Minibinder design against a UvrD-helicase domain-containing protein

The target is a UvrD-helicase domain-containing protein from Gammaproteobacteria.

Target sequence: MLGLREAPNLFIGTVHGFCLRHLLMPYGRLADLPIEFPLSVASQRVGERLLKQSGDRLFGPNHPHKAIDLGRHRRSVLNRNSIAWSSEEELAAWADAYEAALRQDGLIDYDDMVVFGQQLIAEHDWVLPLVQAKFPVLAVDEYQDLGVALHRIVTRLAFDGGVRLFAVGDADQSIYGFTGADGALLMELAAREDIEPVRLQLNYRSGAGIV

Starting binder: GGPILLEIPYKKGRKPVTVKISKKQFNSLSPAMQKVIRHLFNVEPDDDPDFLTLTDDPNYDLSDLQ

All structures and binding effects here come from computation rather than measurement.

1. With Gly2 to Glu and Val19 to Met, the binder is predicted to perform like the parent sequence, which at this point is the starting binder. Glu2, like the glycine, only grazes the target. Met19 keeps the valine's contacts with target Asn9 and Leu10 and also reaches Val137, while binder Gly1 loses a backbone hydrogen bond to target Arg199. Neither swap is kept.

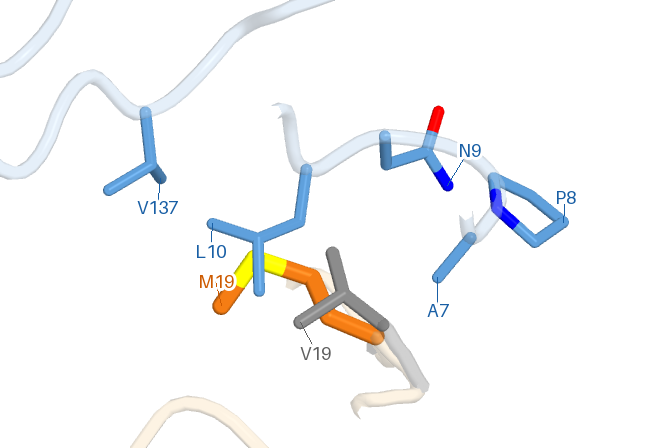
Val19 to Met near target Asn9, Leu10 and Val137, with the old side chain in gray, the new one in orange and target residues in blue. The close-ups each come from a single predicted structure, whose polar contacts are dashed; only those that persist from model to model count as bonds in the text.

2. Modelling Phe51 to Met with Leu65 to Glu suggests poorer binding, so both are dropped. In the parent, Phe51 hardly meets the target, whereas Leu65 rests against target Leu200 and hydrogen-bonds to the backbone of Gln201. The variant cannot be placed reliably. A charge beside a leucine is a plausible cause, but the swaps are not tested separately.

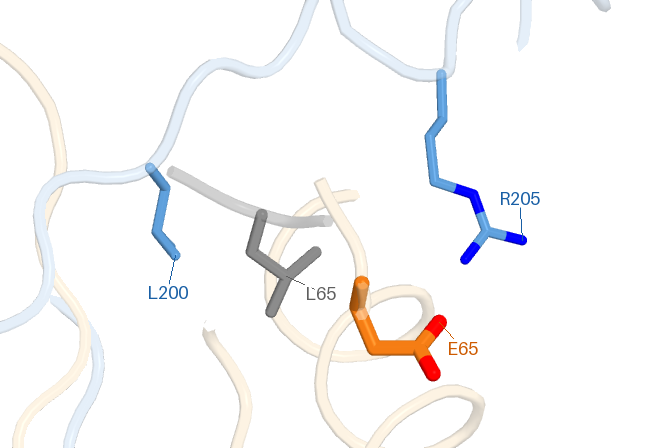
Leu65 to Glu near target Leu200 and Arg205, with the variant laid onto the earlier design's pose.

3. Under Leu6 to Tyr, predicted binding is essentially unaffected. Leu6, in the binder's first strand, pairs with the backbone of target Ala167 and lies against Leu186, Leu189, Ala190, Ile195 and Pro197. Tyrosine keeps all of this, so the hydrophobic patch seems to have room for a ring without rewarding it. Leu6 stays.

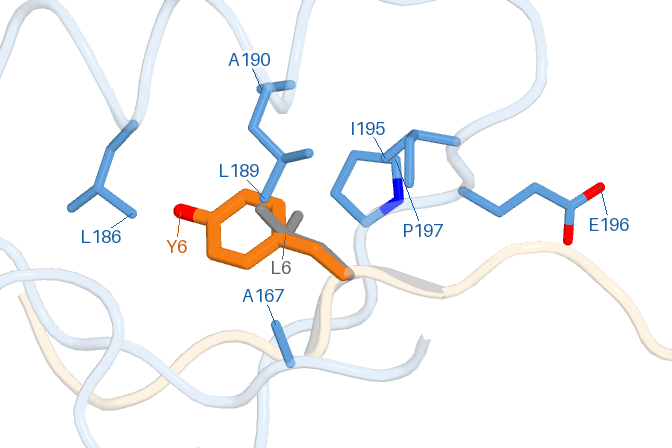
Leu6 to Tyr among target Leu186, Leu189, Ala190, Ile195 and Pro197.

4. The binder bearing Leu5 to Ala is expected to stick about as well as the parent sequence. Alanine loses side-chain contact with target Val198 but keeps the backbone hydrogen bonding to it and still touches Leu200. This strand position probably depends more on its backbone than on bulk. The parent is unchanged.

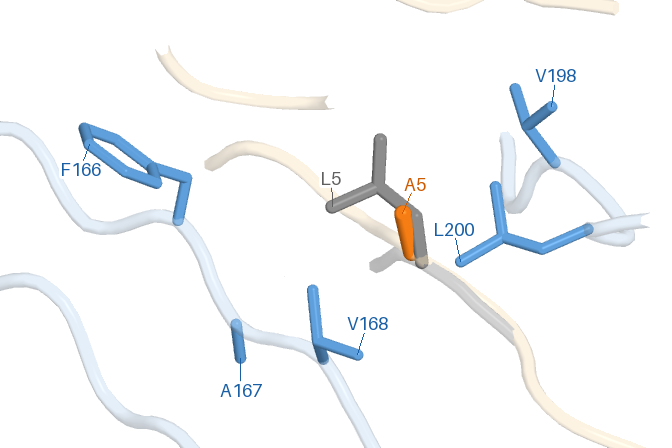
Leu5 to Ala near target Val198 and Leu200.

5. Swapping Gln66 to Thr leaves predicted affinity about where it is. The binder's C-terminal glutamine leans on target Val198, while the shorter threonine only skims Val198, Arg199 and Gln201. That packing appears to contribute little, and the swap is not carried forward.

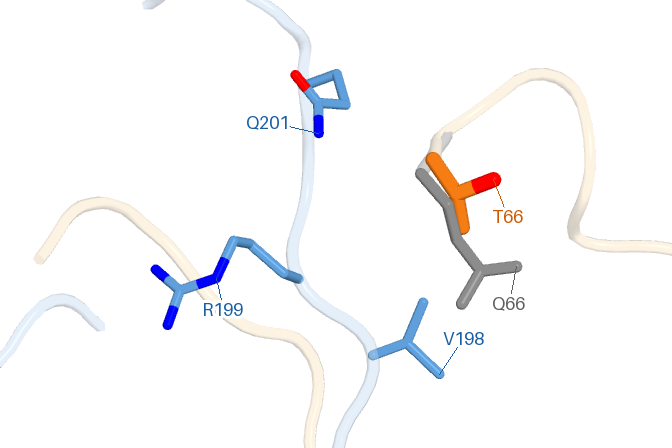
Gln66 to Thr near target Val198, Arg199 and Gln201.

6. Given Leu6 to Val, the binder roughly matches the parent sequence in the prediction. Valine holds the backbone pairing with target Ala167 and still meets Leu189, Ala190 and Ile195, but falls short of Leu186 and Pro197. Together with round 3, this suggests that the patch accepts hydrophobic side chains of quite different sizes. Leu6 again stays.

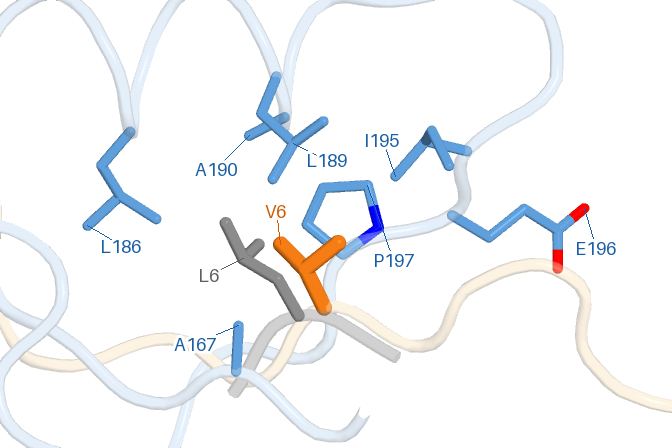
Leu6 to Val beside target Ala167, Leu186, Leu189, Ala190, Ile195 and Pro197.

7. The computed result for Asp56 to Asn with Tyr60 to Asn is poorer binding. Asp56, in the binder's fourth strand, forms a salt bridge with target Arg164 that neutral asparagine cannot make. Tyr60 brushes the same arginine, and Asn60 has no lasting contact. Either the lost charge or the lost ring could be responsible, and both swaps are discarded.

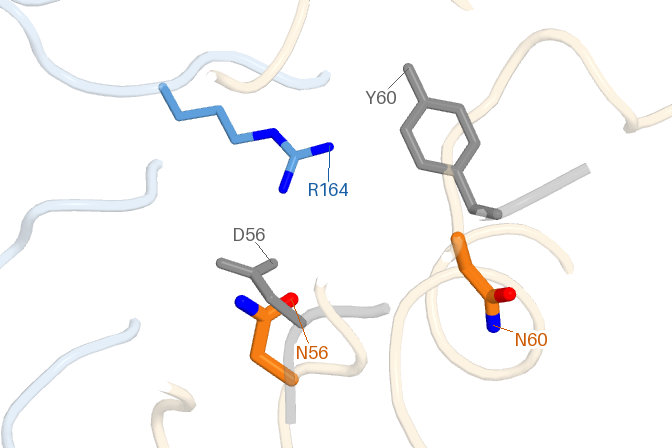
Asp56 to Asn and Tyr60 to Asn near target Arg164.

8. Under Ser30 to Ala and Gln66 to Phe, predicted binding is far worse. In the parent, loop residue Ser30 hydrogen-bonds to target Asp141 through both side chain and backbone, and Gln66 meets target Val198. The variant yields no dependable pose, so its contacts cannot explain the drop. Removing the aspartate's polar partner may hurt, as may the bulky terminal ring. Neither is kept.

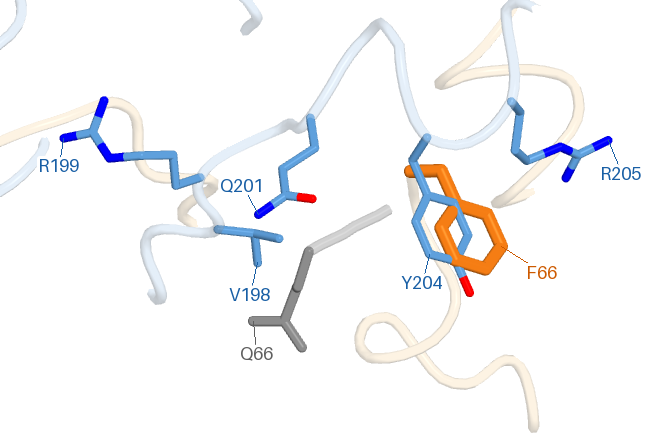
Gln66 to Phe near target Val198, Arg199 and Gln201, with the variant laid onto the earlier design's pose.

9. The binder bearing Ile4 to Val and Ser30 to Arg is predicted to stick better than the parent sequence. Val4 keeps the backbone pairing with target Gly169 but gives up contact with Leu186. Arg30 replaces the serine's hydrogen bonds with salt bridges to target Asp141 and Glu142. A long cation suits these adjacent acids and is the likelier source of the gain, though it is not tested alone. Both swaps enter the parent.

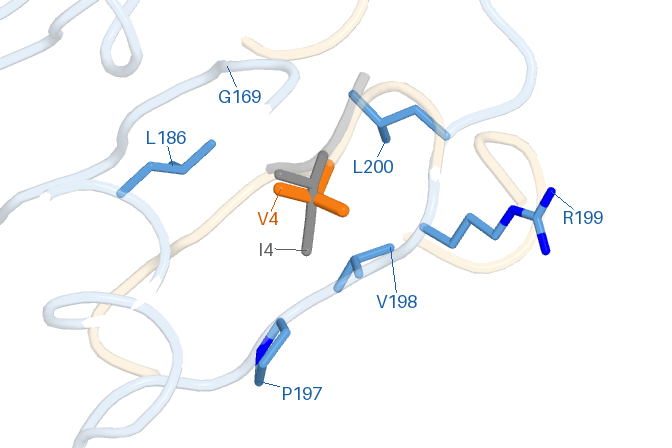
Ile4 to Val near target Gly169 and Leu186.

10. Swapping Phe51 to Lys and Leu65 to Pro greatly weakens predicted affinity. Neither new residue holds a contact with the target. Phe51 had little to lose there, but position 65 gives up both its packing against target Leu200 and its backbone bond with Gln201. Proline may distort the binder's tail, or lysine may unsettle its fold. Round 2 changes the same pair, so their effects remain entangled. The parent stands.

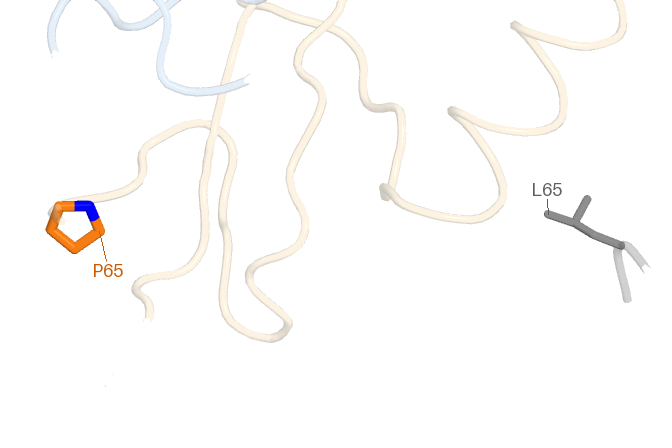
Leu65 to Pro, with the old binder laid onto the new pose and no target residue close enough to draw.

11. With Leu40 to Ala and Phe41 to Tyr, the binder is predicted to fall far below the parent sequence. Both positions still touch target Phe166, and Tyr41 still reaches Val137. Elsewhere, binder Met33 loses Phe166, and binder Ile8 loses backbone bonds to target Arg164 and Leu165. A smaller side chain and an added hydroxyl may disturb the hydrophobic cluster around Phe166. Both are dropped.

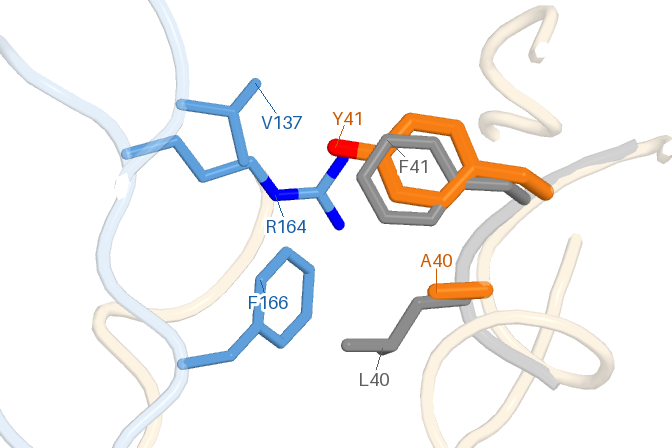
Leu40 to Ala and Phe41 to Tyr near target Val137, Arg164 and Phe166.

12. Modelling Glu7 to Leu suggests better binding. In the parent, this first-strand glutamate forms a salt bridge with target Arg164 but also sits close to the like charge of target Glu196. Leucine keeps the backbone pairing with Glu196 and the contact with Phe166, and now rests against Glu196 as well. Relief from repulsion, perhaps with better packing, seems to outweigh the lost salt bridge. Leu7 joins the parent.

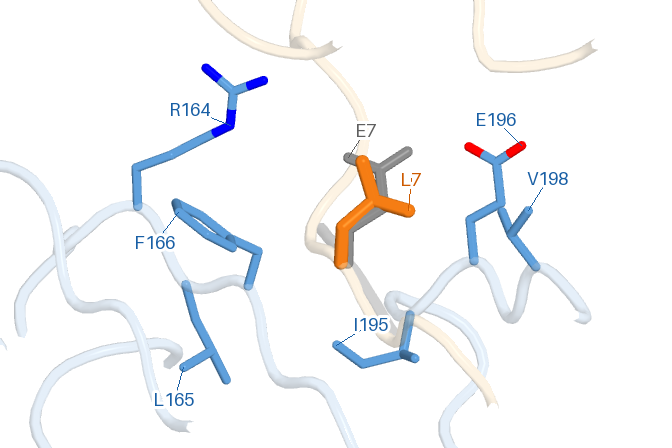
Glu7 to Leu among target Arg164, Phe166 and Glu196.

13. Under Leu7 to Gln and Asp56 to Glu, predicted binding is better. Gln7 keeps the backbone pairing and the contact with target Phe166, and its neutral amide adds a hydrogen bond to Glu196. The longer Glu56 maintains the salt bridge with target Arg164. Binder Tyr10 now also meets that arginine, and binder Arg14 bonds to the backbone of target Pro136. The credit cannot be divided between the swaps, and both are carried forward.

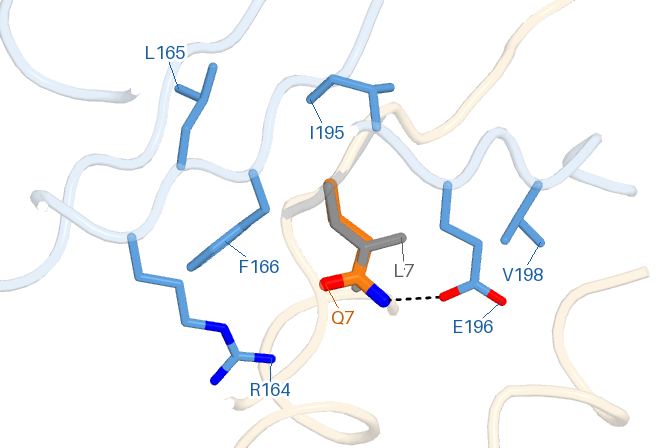
Leu7 to Gln among target Arg164, Phe166 and Glu196.

14. The binder bearing Leu5 to Gln and Pro9 to Gly is expected to stick far less well than the parent sequence. The pose shifts: position 5 loses its pairing with target Val198 and its contact with Leu200, and position 9 comes away from target Glu196. Since alanine is tolerated at position 5, lost bulk alone is an unlikely cause. A polar group there, or a flexible glycine just past the strand, may loosen the pairing. Neither is kept.

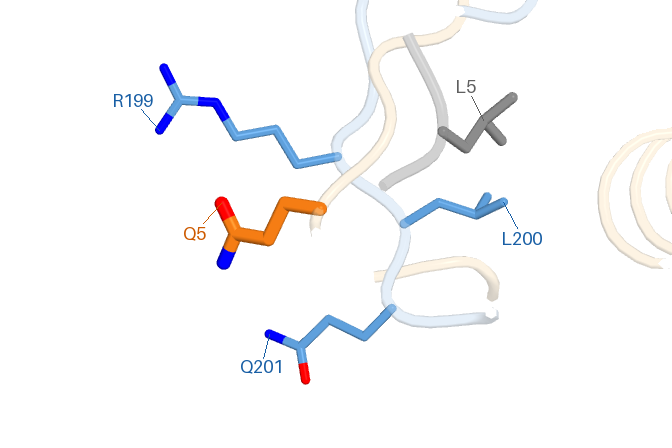
Leu5 to Gln near target Arg199, Leu200 and Gln201, with the old binder laid onto the new pose.

15. Swapping Tyr60 to Leu sharply lowers predicted affinity. This loop tyrosine only grazes target Arg164 and Glu196, and leucine makes no stable contact, so direct interactions hardly explain so large an effect. Binder Tyr10, Arg14 and Met33 all lose contacts, hinting that the ring supports the binder's own shape. Its removal may also contribute to the drop in round 7. Tyr60 stays.

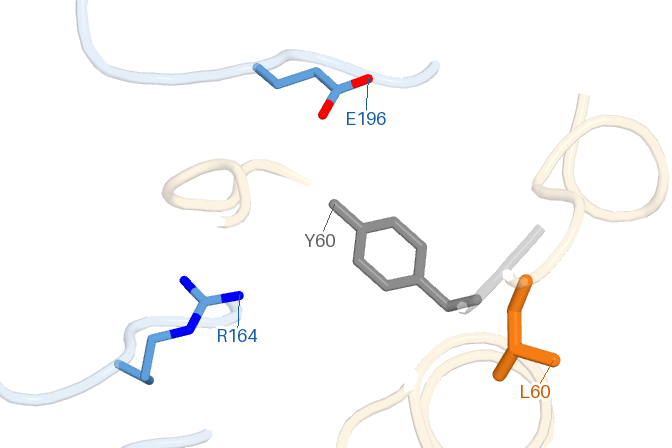
Tyr60 to Leu near target Arg164 and Glu196.

16. Given Gln7 to Pro and Glu56 to Asp, the binder does far worse than the parent sequence in the prediction. Asp56 still forms the salt bridge with target Arg164, as it does in earlier parents. Pro7 loses both backbone and side-chain hydrogen bonds to target Glu196 and only skims Phe166. Proline has no backbone NH to offer a neighbouring strand, making it the likelier cause. Both are discarded.

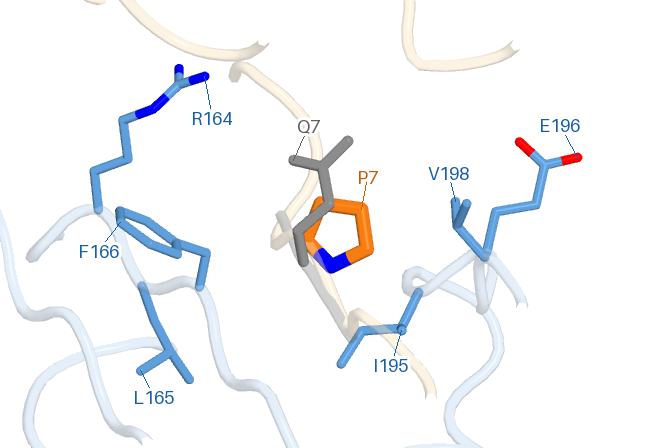
Gln7 to Pro among target Leu165, Phe166, Ile195 and Glu196.

17. The computed result for Gly1 to Ala with Lys35 to Arg is little change in binding. The N-terminal residue stays in loose reach of target Asp172. Lys35, in the binder's second helix, brushes target Gln201 and Tyr204, while arginine holds no contact. Both positions appear peripheral, and the parent is retained.

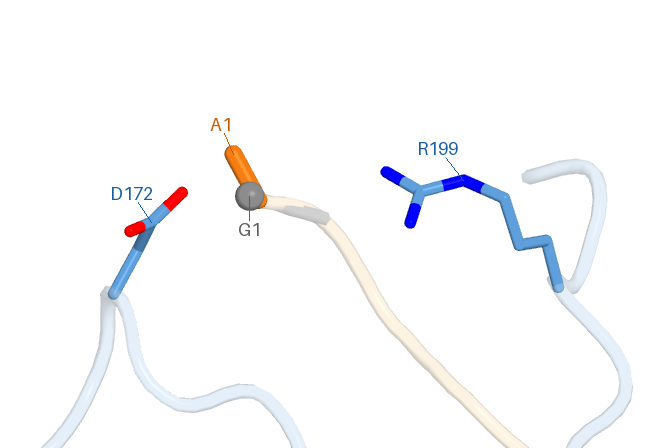
Gly1 to Ala near target Asp172 and Arg199.

18. Under Val4 to His and Arg14 to His, predicted binding is worse. His4 keeps the backbone pairing with target Gly169 and adds contact with Val198 and Arg199. His14 loses the arginine's hydrogen bond to the backbone of target Pro136, perhaps because it is too short. That loss may outweigh the new packing, although His4 could itself be a poor fit. Neither swap is kept.

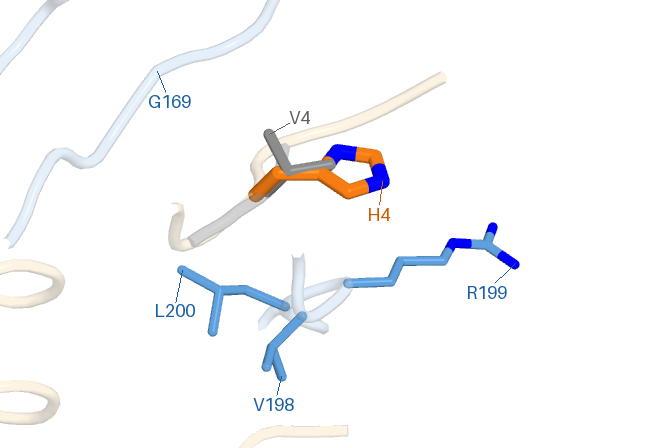
Val4 to His near target Gly169, Val198 and Arg199.

The best design overall is the one from round 13, predicted to bind far better than the starting binder and with a confidently modelled interface. Its net changes are Ile4 to Val, Glu7 to Gln, Ser30 to Arg and Asp56 to Glu.

Final binder: GGPVLLQIPYKKGRKPVTVKISKKQFNSLRPAMQKVIRHLFNVEPDDDPDFLTLTEDPNYDLSDLQ

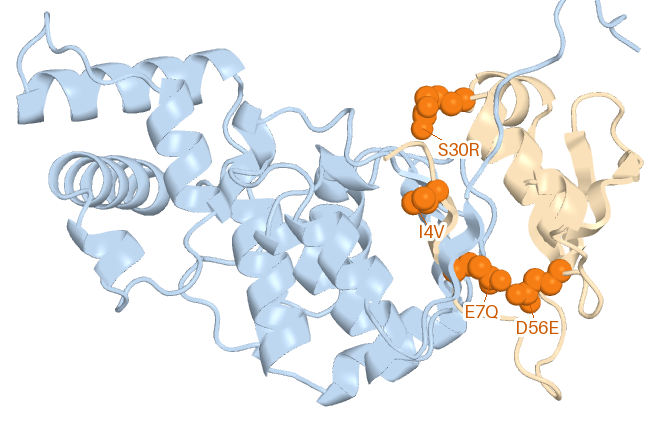
The whole final complex, with the target in pale blue, the binder in pale orange and side chains that differ from the start as orange spheres.

For this target, the predictions favor a binder whose residues 3 to 8 pair by their backbone with two target stretches, Leu165 to Gly169 and Glu196 to Leu200. Position 6 suits a hydrophobic side chain facing the patch around target Leu189 and Ile195, with leucine, valine and tyrosine faring alike. Position 5 accepts leucine or alanine. Position 7 does best uncharged, with glutamine in the best design. Binder Ile8 covers target Ala158 and Phe159, while binder Met33, Val36, Ile37, Leu40 and Phe41 form a nonpolar cluster around target Phe166.

Around that core, the favored designs match the target's charges, with arginine at position 30 for target Asp141 and Glu142, and an acid at position 56 for target Arg164. They also retain binder Pro9, Arg14, Phe51 and Leu65, though these are only ever swapped in pairs, and Tyr60, which matters despite its slight contact.

The predictions argue against a negative charge beside target Glu196 and against trading Tyr60 for leucine. Less certainly, they disfavor proline in the paired strand or at position 65, a polar residue at position 5, and disturbing the cluster around target Phe166. The tolerated swaps at the binder's extreme ends bring no predicted gain.